# Shaping a nanobody interface on the Nob1 PINc domain

The PINc domain of the endoribonuclease Nob1 from *Pyrococcus abyssi* presents acidic side chains beside hydrophobic patches. A binder must cover the nonpolar surface without stranding carboxylates away from water or a polar partner. All structures and outcomes here are computed rather than measured, and reflect how a structure prediction model scores each variant's interface.

Target sequence: LKLVLDSSVFIQGLDIEGYTTPKVVDEVKDRESRILLESLISSGKVKVVEPSKEALRAVKNAALKTGEIEELSEADLEVLALAYELKAEVFSDDYNVQN

Starting nanobody: QVQLVESGGGLVQPGGSLRLSCVASGFTARERYFGYMGWFRQAPGKEREGLSRISLFLTDNTSYSDSVKGRFTISRDNAKNTVYLQMNSLKPEDTAVYYCARLRTYRLSTGSADYWGQGTQVTVSS

Predicted starting complex, target first:
Amino acid sequence: LKLVLDSSVFIQGLDIEGYTTPKVVDEVKDRESRILLESLISSGKVKVVEPSKEALRAVKNAALKTGEIEELSEADLEVLALAYELKAEVFSDDYNVQN
Amino acid sequence: QVQLVESGGGLVQPGGSLRLSCVASGFTARERYFGYMGWFRQAPGKEREGLSRISLFLTDNTSYSDSVKGRFTISRDNAKNTVYLQMNSLKPEDTAVYYCARLRTYRLSTGSADYWGQGTQVTVSS
């Protein structure tokens, strides 16, 4: 099972193995969340991978066709693109906290 | 407001087939792009159980419970905002109210669901 983790995973303090993106790493600013994220990266439990330009284009094109591109952050686009590229699931576990 | 409306239930003989539809509306972009749709069922006196789920954006990442794997197929048509459950080789044990749900994560569990449809009855009887 391959998982791509958005920033909510680290903000909620979840210790989960998976992939994430440079823009997600940039979004995690809180001291405690940053400490967790750096620990997970240094241990190899979380891998930071930049999605390919091709995957990013695919995601952007799909979002443009629906007119929803402006509702997605750069980090959102990277997470979706990486999940598409790796044929992975996206892990965003705590909907109630995010809304 | 998010609305999920199931249809396609009914009475069918053992060994028969039905195709359920779930028409969705009102999702935000994030709810759609990061979300999944799932099918669940609940027989009288039993807890609601997850059957299958599918990702909503770009690729069709699917999962099935062991009880329906090989007999049921989930699919989607994003142009129609519709998710389908094709049910083949139906057994009396499949008799239940079938629900579609929007799931916050890939996990096929009631705890992952934040929106539910009203349900459609499926009865498998001779």
């Amino acid at each position: 099972l391959k998982l791509v983790l958005d920033s909510s995973v680290f903000i909620q303090g979840l210790d989960i193995e998976g992939y994430t993106t440079p823009k997600v790493v940039d979004e995690v600013k809180d001291r405690e969340s940053r400490i967790l994220l750096e620990s997970l990266i240094s241990s190899g439990k979380v891998k930071v991978v930049e999605p390919s330009k091709e995957a990013l284009r695919a995601v952007k094109n799909a979002a443009l066709k629906t007119g929803e591109i402006e509702e997605l952050s750069e980090a959102d686009l990277e997470v979706l693109a990486l999940a598409y590229e790796l044929k992975a699931e996206v892990f965003s576990d705590d909907y109630n906290v995010q809304n | 407001q998010v609305q999920l409306v199931e249809s396609g239930g009914g009475l069918v003989q053992p060994g028969g087939s039905l195709r359920l539809s779930c028409v969705a509306s009102g999702f935000t972009a994030r709810e759609r792009y990061f979300g999944y749709m799932g099918w669940f069922r609940q027989a009288p006196g039993k807890e609601r159980e997850g059957l299958s789920r599918i990702s909503l954006f770009l690729t069709d990442n699917t999962s099935y419970s062991d009880s329906v794997k090989g007999r049921f197929t989930i699919s989607r048509d994003n142009a129609k905002n519709t998710v389908y459950l094709q049910m083949n080789s139906l057994k009396p044990e499949d008799t239940a109210v079938y629900y579609c749900a929007r799931l916050r994560t890939y996990r096929l569990s009631t705890g992952s669901a934040d929106y539910w449809g009203q349900g459609t009855q499926v009865t498998v009887s001779s």

Numbering runs sequentially along each chain, without an antibody scheme. Initially, CDR1 and CDR2 cover helices bearing the target's Glu68 and Leu80, while CDR3 meets the strand bearing its Glu89 and Phe91. Each step edits the incumbent, the best nanobody so far, and is judged against it.

## The helical face and the adjoining strand

Methionine in place of Phe57, with histidine in place of Thr105, is predicted to be tolerated, leaving the incumbent unchanged. Met57 keeps the target's Leu80 but exchanges its Val59 and Ala62 for Glu89 and Val90. His105 reaches target Tyr95, whereas threonine only grazes the surface, so gains may offset losses.

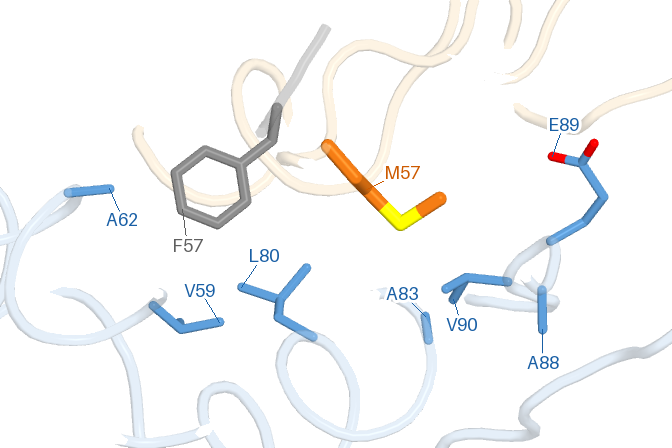
Methionine in place of Phe57 (old side chain gray, new orange), with target Val59, Ala62, Leu80, Glu89 and Val90 in blue. The close-ups each come from a single predicted structure, whose polar contacts are dashed; the discussion ignores those that don't recur across predictions.

Tryptophan in place of Arg104 and valine in place of Tyr106 are together far inferior by the score. In the incumbent, Arg104 lies against target Tyr95, and Tyr106 spans target Leu1, Leu3, Glu89 and Phe91. The variant cannot be placed reliably, so neither edit can be singled out.

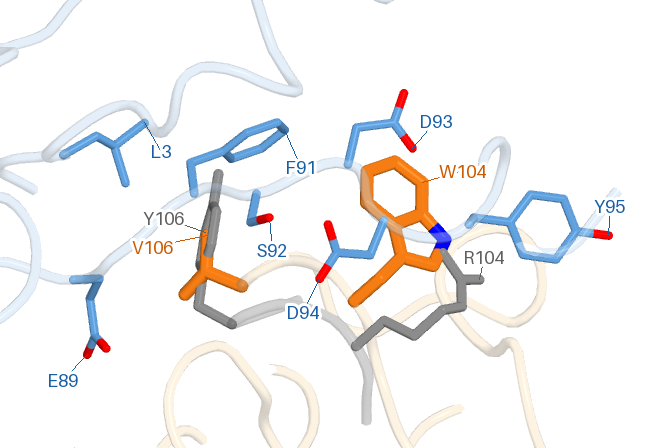
Tryptophan in place of Arg104 and valine in place of Tyr106, near target Glu89, Phe91 and Tyr95.

Valine in place of Tyr33 scores about level and is not retained. Valine preserves packing against target Leu72 and Leu80 but gives up the tyrosine's hydrogen bonds to target Thr66 and Glu68. This suggests that the hydrophobic contact may suffice here.

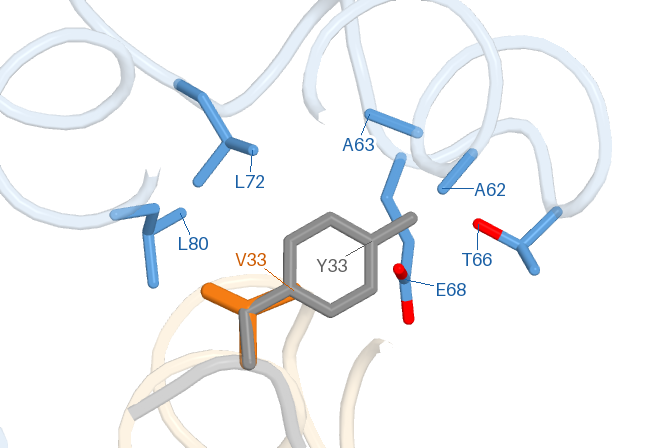
Valine in place of Tyr33, among target Thr66, Glu68, Leu72 and Leu80.

A step combining tyrosine in place of Glu31, threonine in place of Arg53 and leucine in place of Thr105 is predicted to be severely damaging. Of the original residues, only Arg53 has a firm contact, a salt bridge to target Glu89. Its removal is a plausible cause, although no dependable model of the complex emerges.

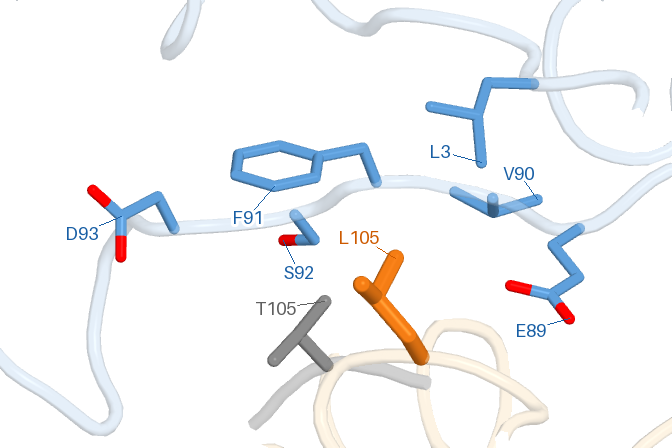
Leucine in place of Thr105, beside target Val90, Phe91 and Ser92.

Leucine in place of Arg107 is predicted to be tolerated, and the starting design remains the incumbent. Packing against target Phe91 disappears, perhaps balanced by new contacts elsewhere, including a salt bridge from binder Arg102 to target Asp94.

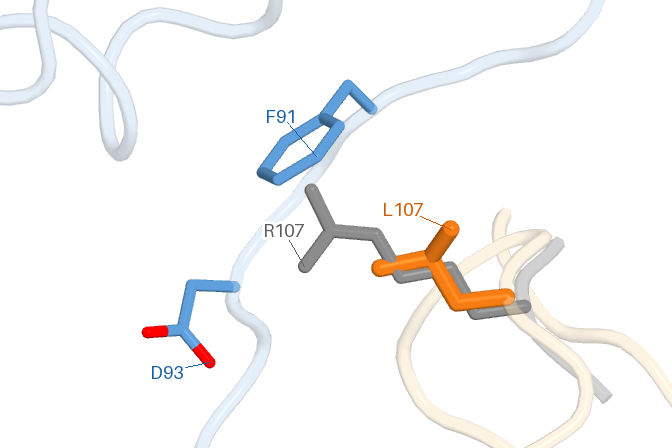
Leucine in place of Arg107, with target Phe91 and Asp93.

Leucine in place of Phe34, with asparagine in place of Thr105, is superior by the score and gives the new incumbent. Leu34 keeps target Leu80 and Val90 while releasing the target's Asp76 and Val79, and Asn105 settles against target Phe91. A smaller hydrophobe may fit better beside that aspartate, against which binder Arg30 now packs, but the gain belongs to the pair.

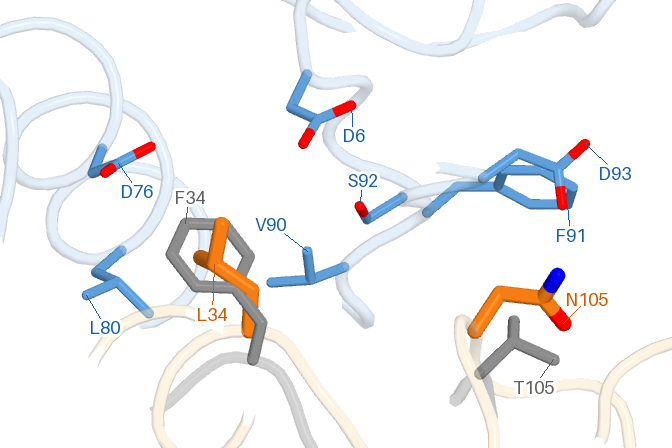
Leucine in place of Phe34 and asparagine in place of Thr105, with target Asp76, Leu80, Val90 and Phe91.

## Around the target's Glu89 and Phe91

Serine in place of Asn105 is predicted to be damaging and is set aside. Contact with target Phe91 gives way to a light touch on the target's Val90 and Ser92. Serine, like the original threonine, may be too short to rest against the ring.

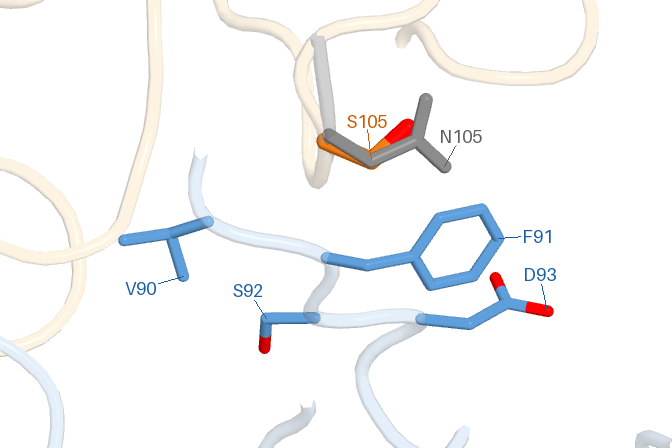
Serine in place of Asn105, near target Val90, Phe91 and Ser92.

With methionine in place of Arg107, the design is inferior by the score. Both side chains lie against target Phe91, so the local contacts do not explain the decline. Farther away, binder Arg30 loses its packing against target Asp76.

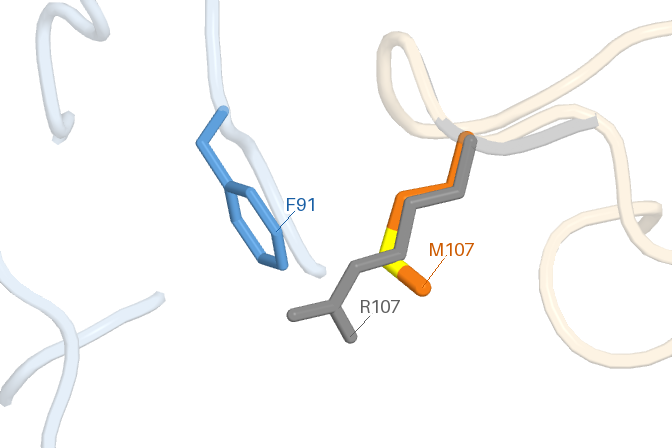
Methionine in place of Arg107, beside target Phe91.

Phenylalanine in place of Asn61 is predicted to be tolerated but does not displace the incumbent. The ring extends contact from target Glu89 to the neighbouring Lys87 and Ala88. Binder Tyr33 and Thr59 meanwhile lose packing against target Glu68 and Tyr84 respectively, which may cancel any benefit.

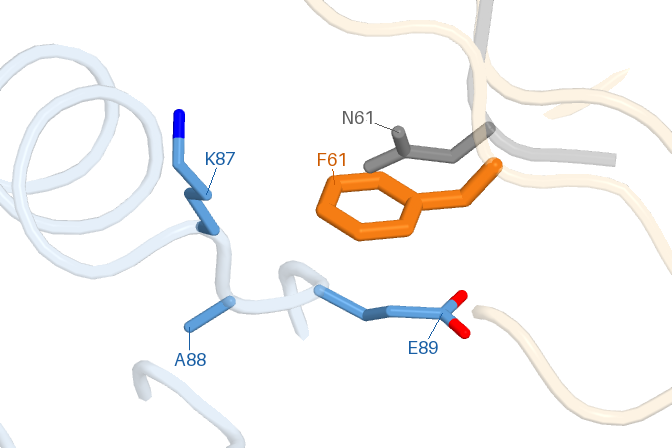
Phenylalanine in place of Asn61, alongside target Lys87, Ala88 and Glu89.

Methionine in place of Tyr36, leucine in place of Arg107 and threonine in place of Tyr115 are jointly predicted to be damaging. Methionine cannot reproduce the hydrogen bonds from Tyr36 to the target's Glu89 and Val90 backbone. Leu107 only brushes target Phe91, and Thr115 leaves target Asn99, so the cost may be shared.

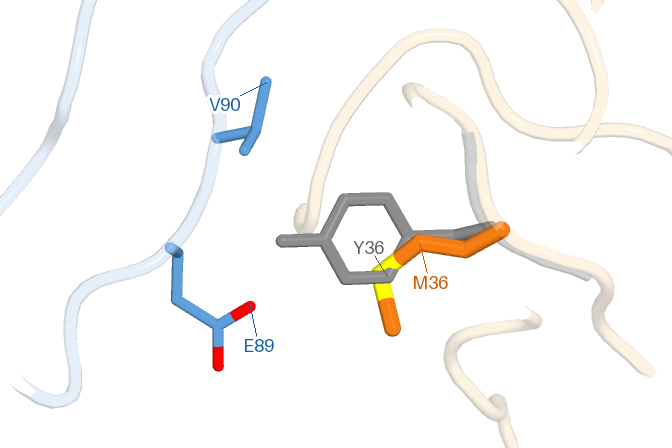
Methionine in place of Tyr36, with target Glu89 and Val90.

Isoleucine in place of Met37 and asparagine in place of Thr59 leave the score essentially unchanged, and the pair is not kept. Neither residue at position 37 makes steady contact with the target. Asn59 retains packing against target Tyr84 and adds a hydrogen bond to its backbone, possibly offset by a lost salt bridge between binder Arg30 and target Asp94.

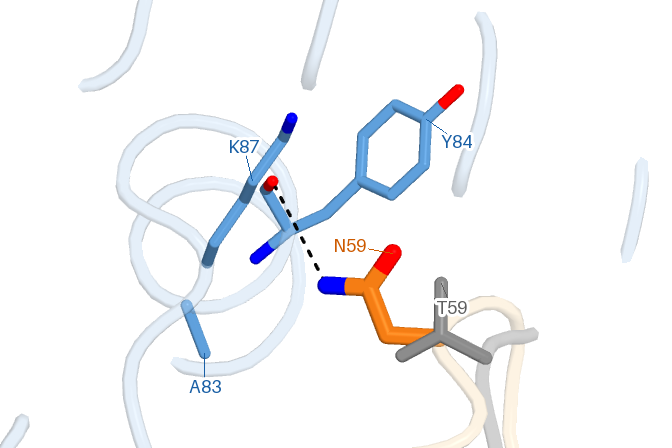
Asparagine in place of Thr59, near target Ala83, Tyr84 and Lys87.

Tyrosine in place of Arg53 is inferior by the score. The salt bridge to target Glu89 becomes a hydrogen bond from a neutral side chain. Since this edit stands alone, it suggests that the carboxylate is better served by a positive partner.

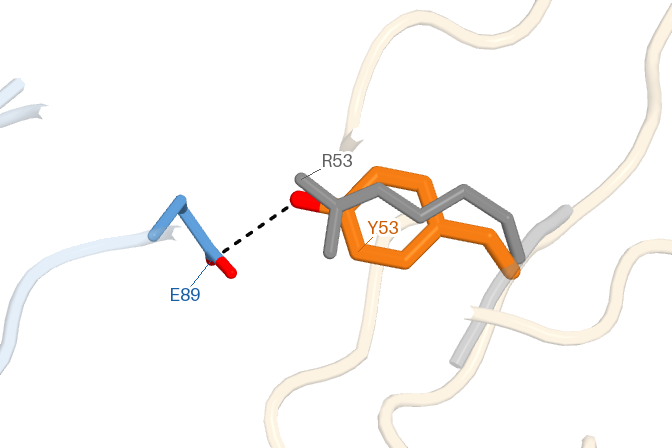
Tyrosine in place of Arg53, with target Glu89.

## The strand and the acidic loop beyond it

Leucine in place of Thr28, with tryptophan in place of Arg104, is predicted to be damaging. Position 28 has no stable contact before or after. Arg104 in this incumbent forms a salt bridge with target Asp93 and lies against target Tyr95, whereas tryptophan covers the target's Phe91 and Asp93 without supplying a charge. The lost ion pair is the likelier cause.

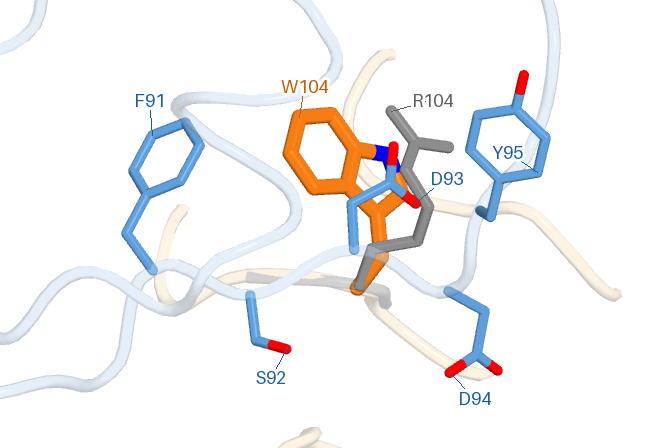
Tryptophan in place of Arg104, near target Phe91, Asp93 and Tyr95.

Lysine in place of Arg107 and glutamate in place of Asp114 make a design that is inferior by the score. Lys107 scarcely reaches target Phe91, and Glu114 loses the aspartate's packing against target Tyr95. Both charges are conserved, which points to side-chain shape or reach.

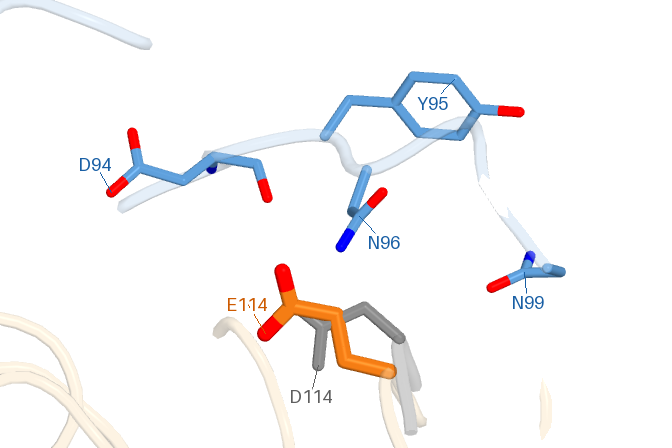
Glutamate in place of Asp114, with target Asp94, Tyr95, Asn96 and Asn99.

Phenylalanine in place of Asn61, proline in place of Tyr106 and isoleucine in place of Arg107 are together predicted to be advantageous, and all are carried forward. Phe61 again spans target Lys87 to Glu89. Pro106 gives up target Leu1 and Leu3 but keeps target Glu89 and Phe91, the latter also contacted by Ile107. A backbone-to-backbone hydrogen bond appears between binder Arg104 and target Ser92. Proline may hold CDR3 in a shape that permits this pairing, although its effect is not isolated. Phe61 alone scores level, so the gain appears to need at least one CDR3 edit.

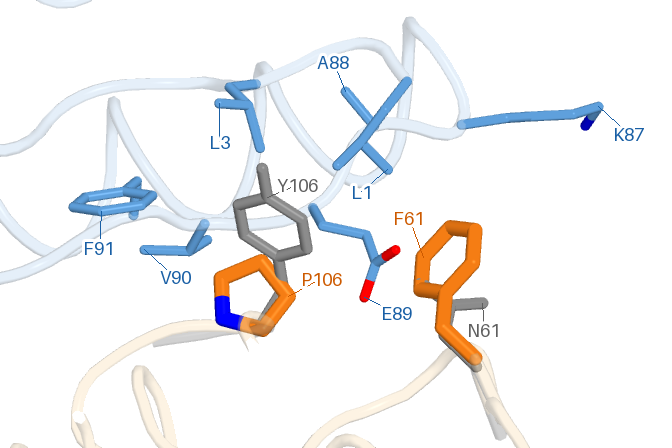
Proline in place of Tyr106 and phenylalanine in place of Asn61, with target Leu1, Leu3 and Lys87 through Phe91.

Glycine in place of Asp60, tyrosine in place of Pro106 and tyrosine in place of Ser112 are collectively inferior by the score. Tyr106 recovers target Leu1 and Leu3, Tyr112 only skims the surface, and position 60 still has no steady partner. Binder Leu34 and Tyr36 lose packing against target Val90 and Glu89 respectively, so wider coverage may come at the expense of the central fit.

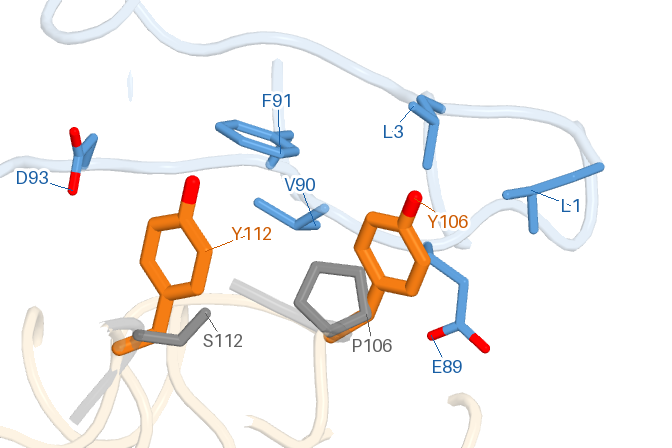
Tyrosine in place of both Pro106 and Ser112, near target Leu1, Leu3, Glu89, Phe91 and Asp93.

## CDR1 and its surroundings

Asparagine in place of Leu34, isoleucine in place of Leu58 and glutamine in place of Tyr115 are predicted to be severely damaging. In the incumbent, Leu34 meets target Leu80 and Val90, Leu58 meets target Val59 and Tyr84, and Tyr115 meets target Val97 and Gln98. Burying an amide on the hydrophobic patch under position 34 could be costly, but without a trustworthy placement of the variant this remains conjecture.

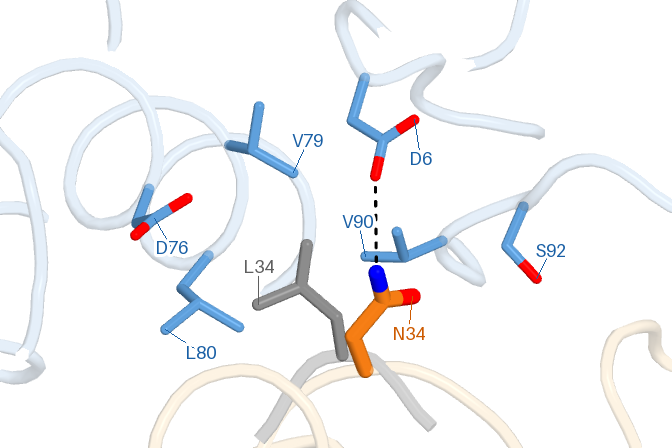
Asparagine in place of Leu34, with target Asp76, Leu80 and Val90.

Isoleucine in place of Met37 is, by itself, slightly superior by the score and is retained. Neither side chain engages the target steadily, and binder Tyr36 loses its hydrogen bond to target Glu89. The contacts do not account for the small gain, which might arise from packing within the nanobody.

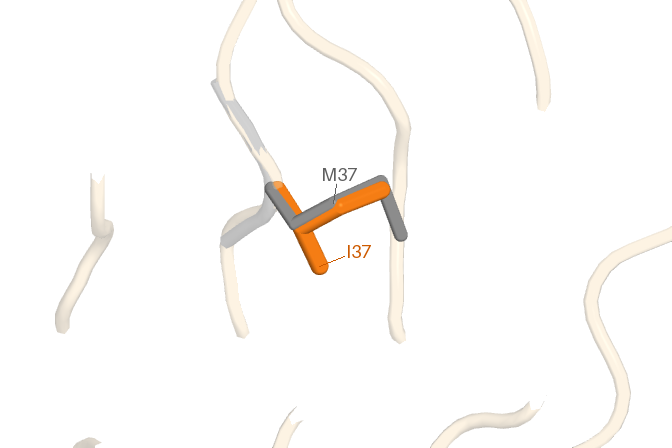
Isoleucine in place of Met37, with no target residue near enough to be drawn.

## The interface as a whole

This incumbent is the best design overall and is far superior to the start by the score. It carries Leu34, Ile37, Phe61, Asn105, Pro106 and Ile107, and its interface is predicted with confidence.

Final nanobody: QVQLVESGGGLVQPGGSLRLSCVASGFTARERYLGYIGWFRQAPGKEREGLSRISLFLTDFTSYSDSVKGRFTISRDNAKNTVYLQMNSLKPEDTAVYYCARLRNPILSTGSADYWGQGTQVTVSS

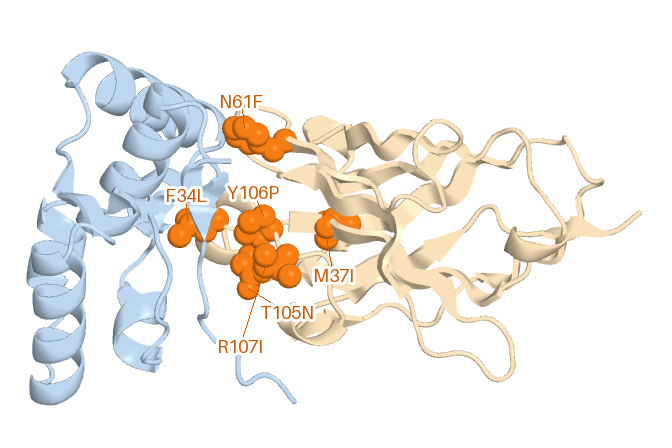
The final complex, with the target pale blue, the binder pale orange and side chains that differ from the start as orange spheres.

The predictions favor a hydrophobic centre bordered by positive charge. Binder Tyr33, Leu34 and Phe57 gather around target Leu80, while Leu58 covers target Val59 and Tyr84. Nonpolar character seems more important here than aromaticity, since valine at 33 and methionine at 57 are tolerated. Around this centre, binder Arg30 pairs with target Asp6, Asp76 and Asp94, Arg32 with target Glu68, Arg53 with target Glu89, and Arg104 with target Asp93. Among these arginines, only Arg53 is tested alone.

Along the target's strand, the favored binder offers hydrogen bonds to the backbone from the Tyr36 side chain and the Arg104 main chain, and sets Asn105, Pro106 and Ile107 against target Phe91. The predictions discourage neutral replacements for Arg53, serine at 105 and methionine at 107. Less directly, the combined edits argue against tryptophan at 104, a polar residue at 34 and removal of Tyr36. Added contact alone is an unreliable guide, and the favored designs keep the target's hydrophobic patches covered and its carboxylates paired.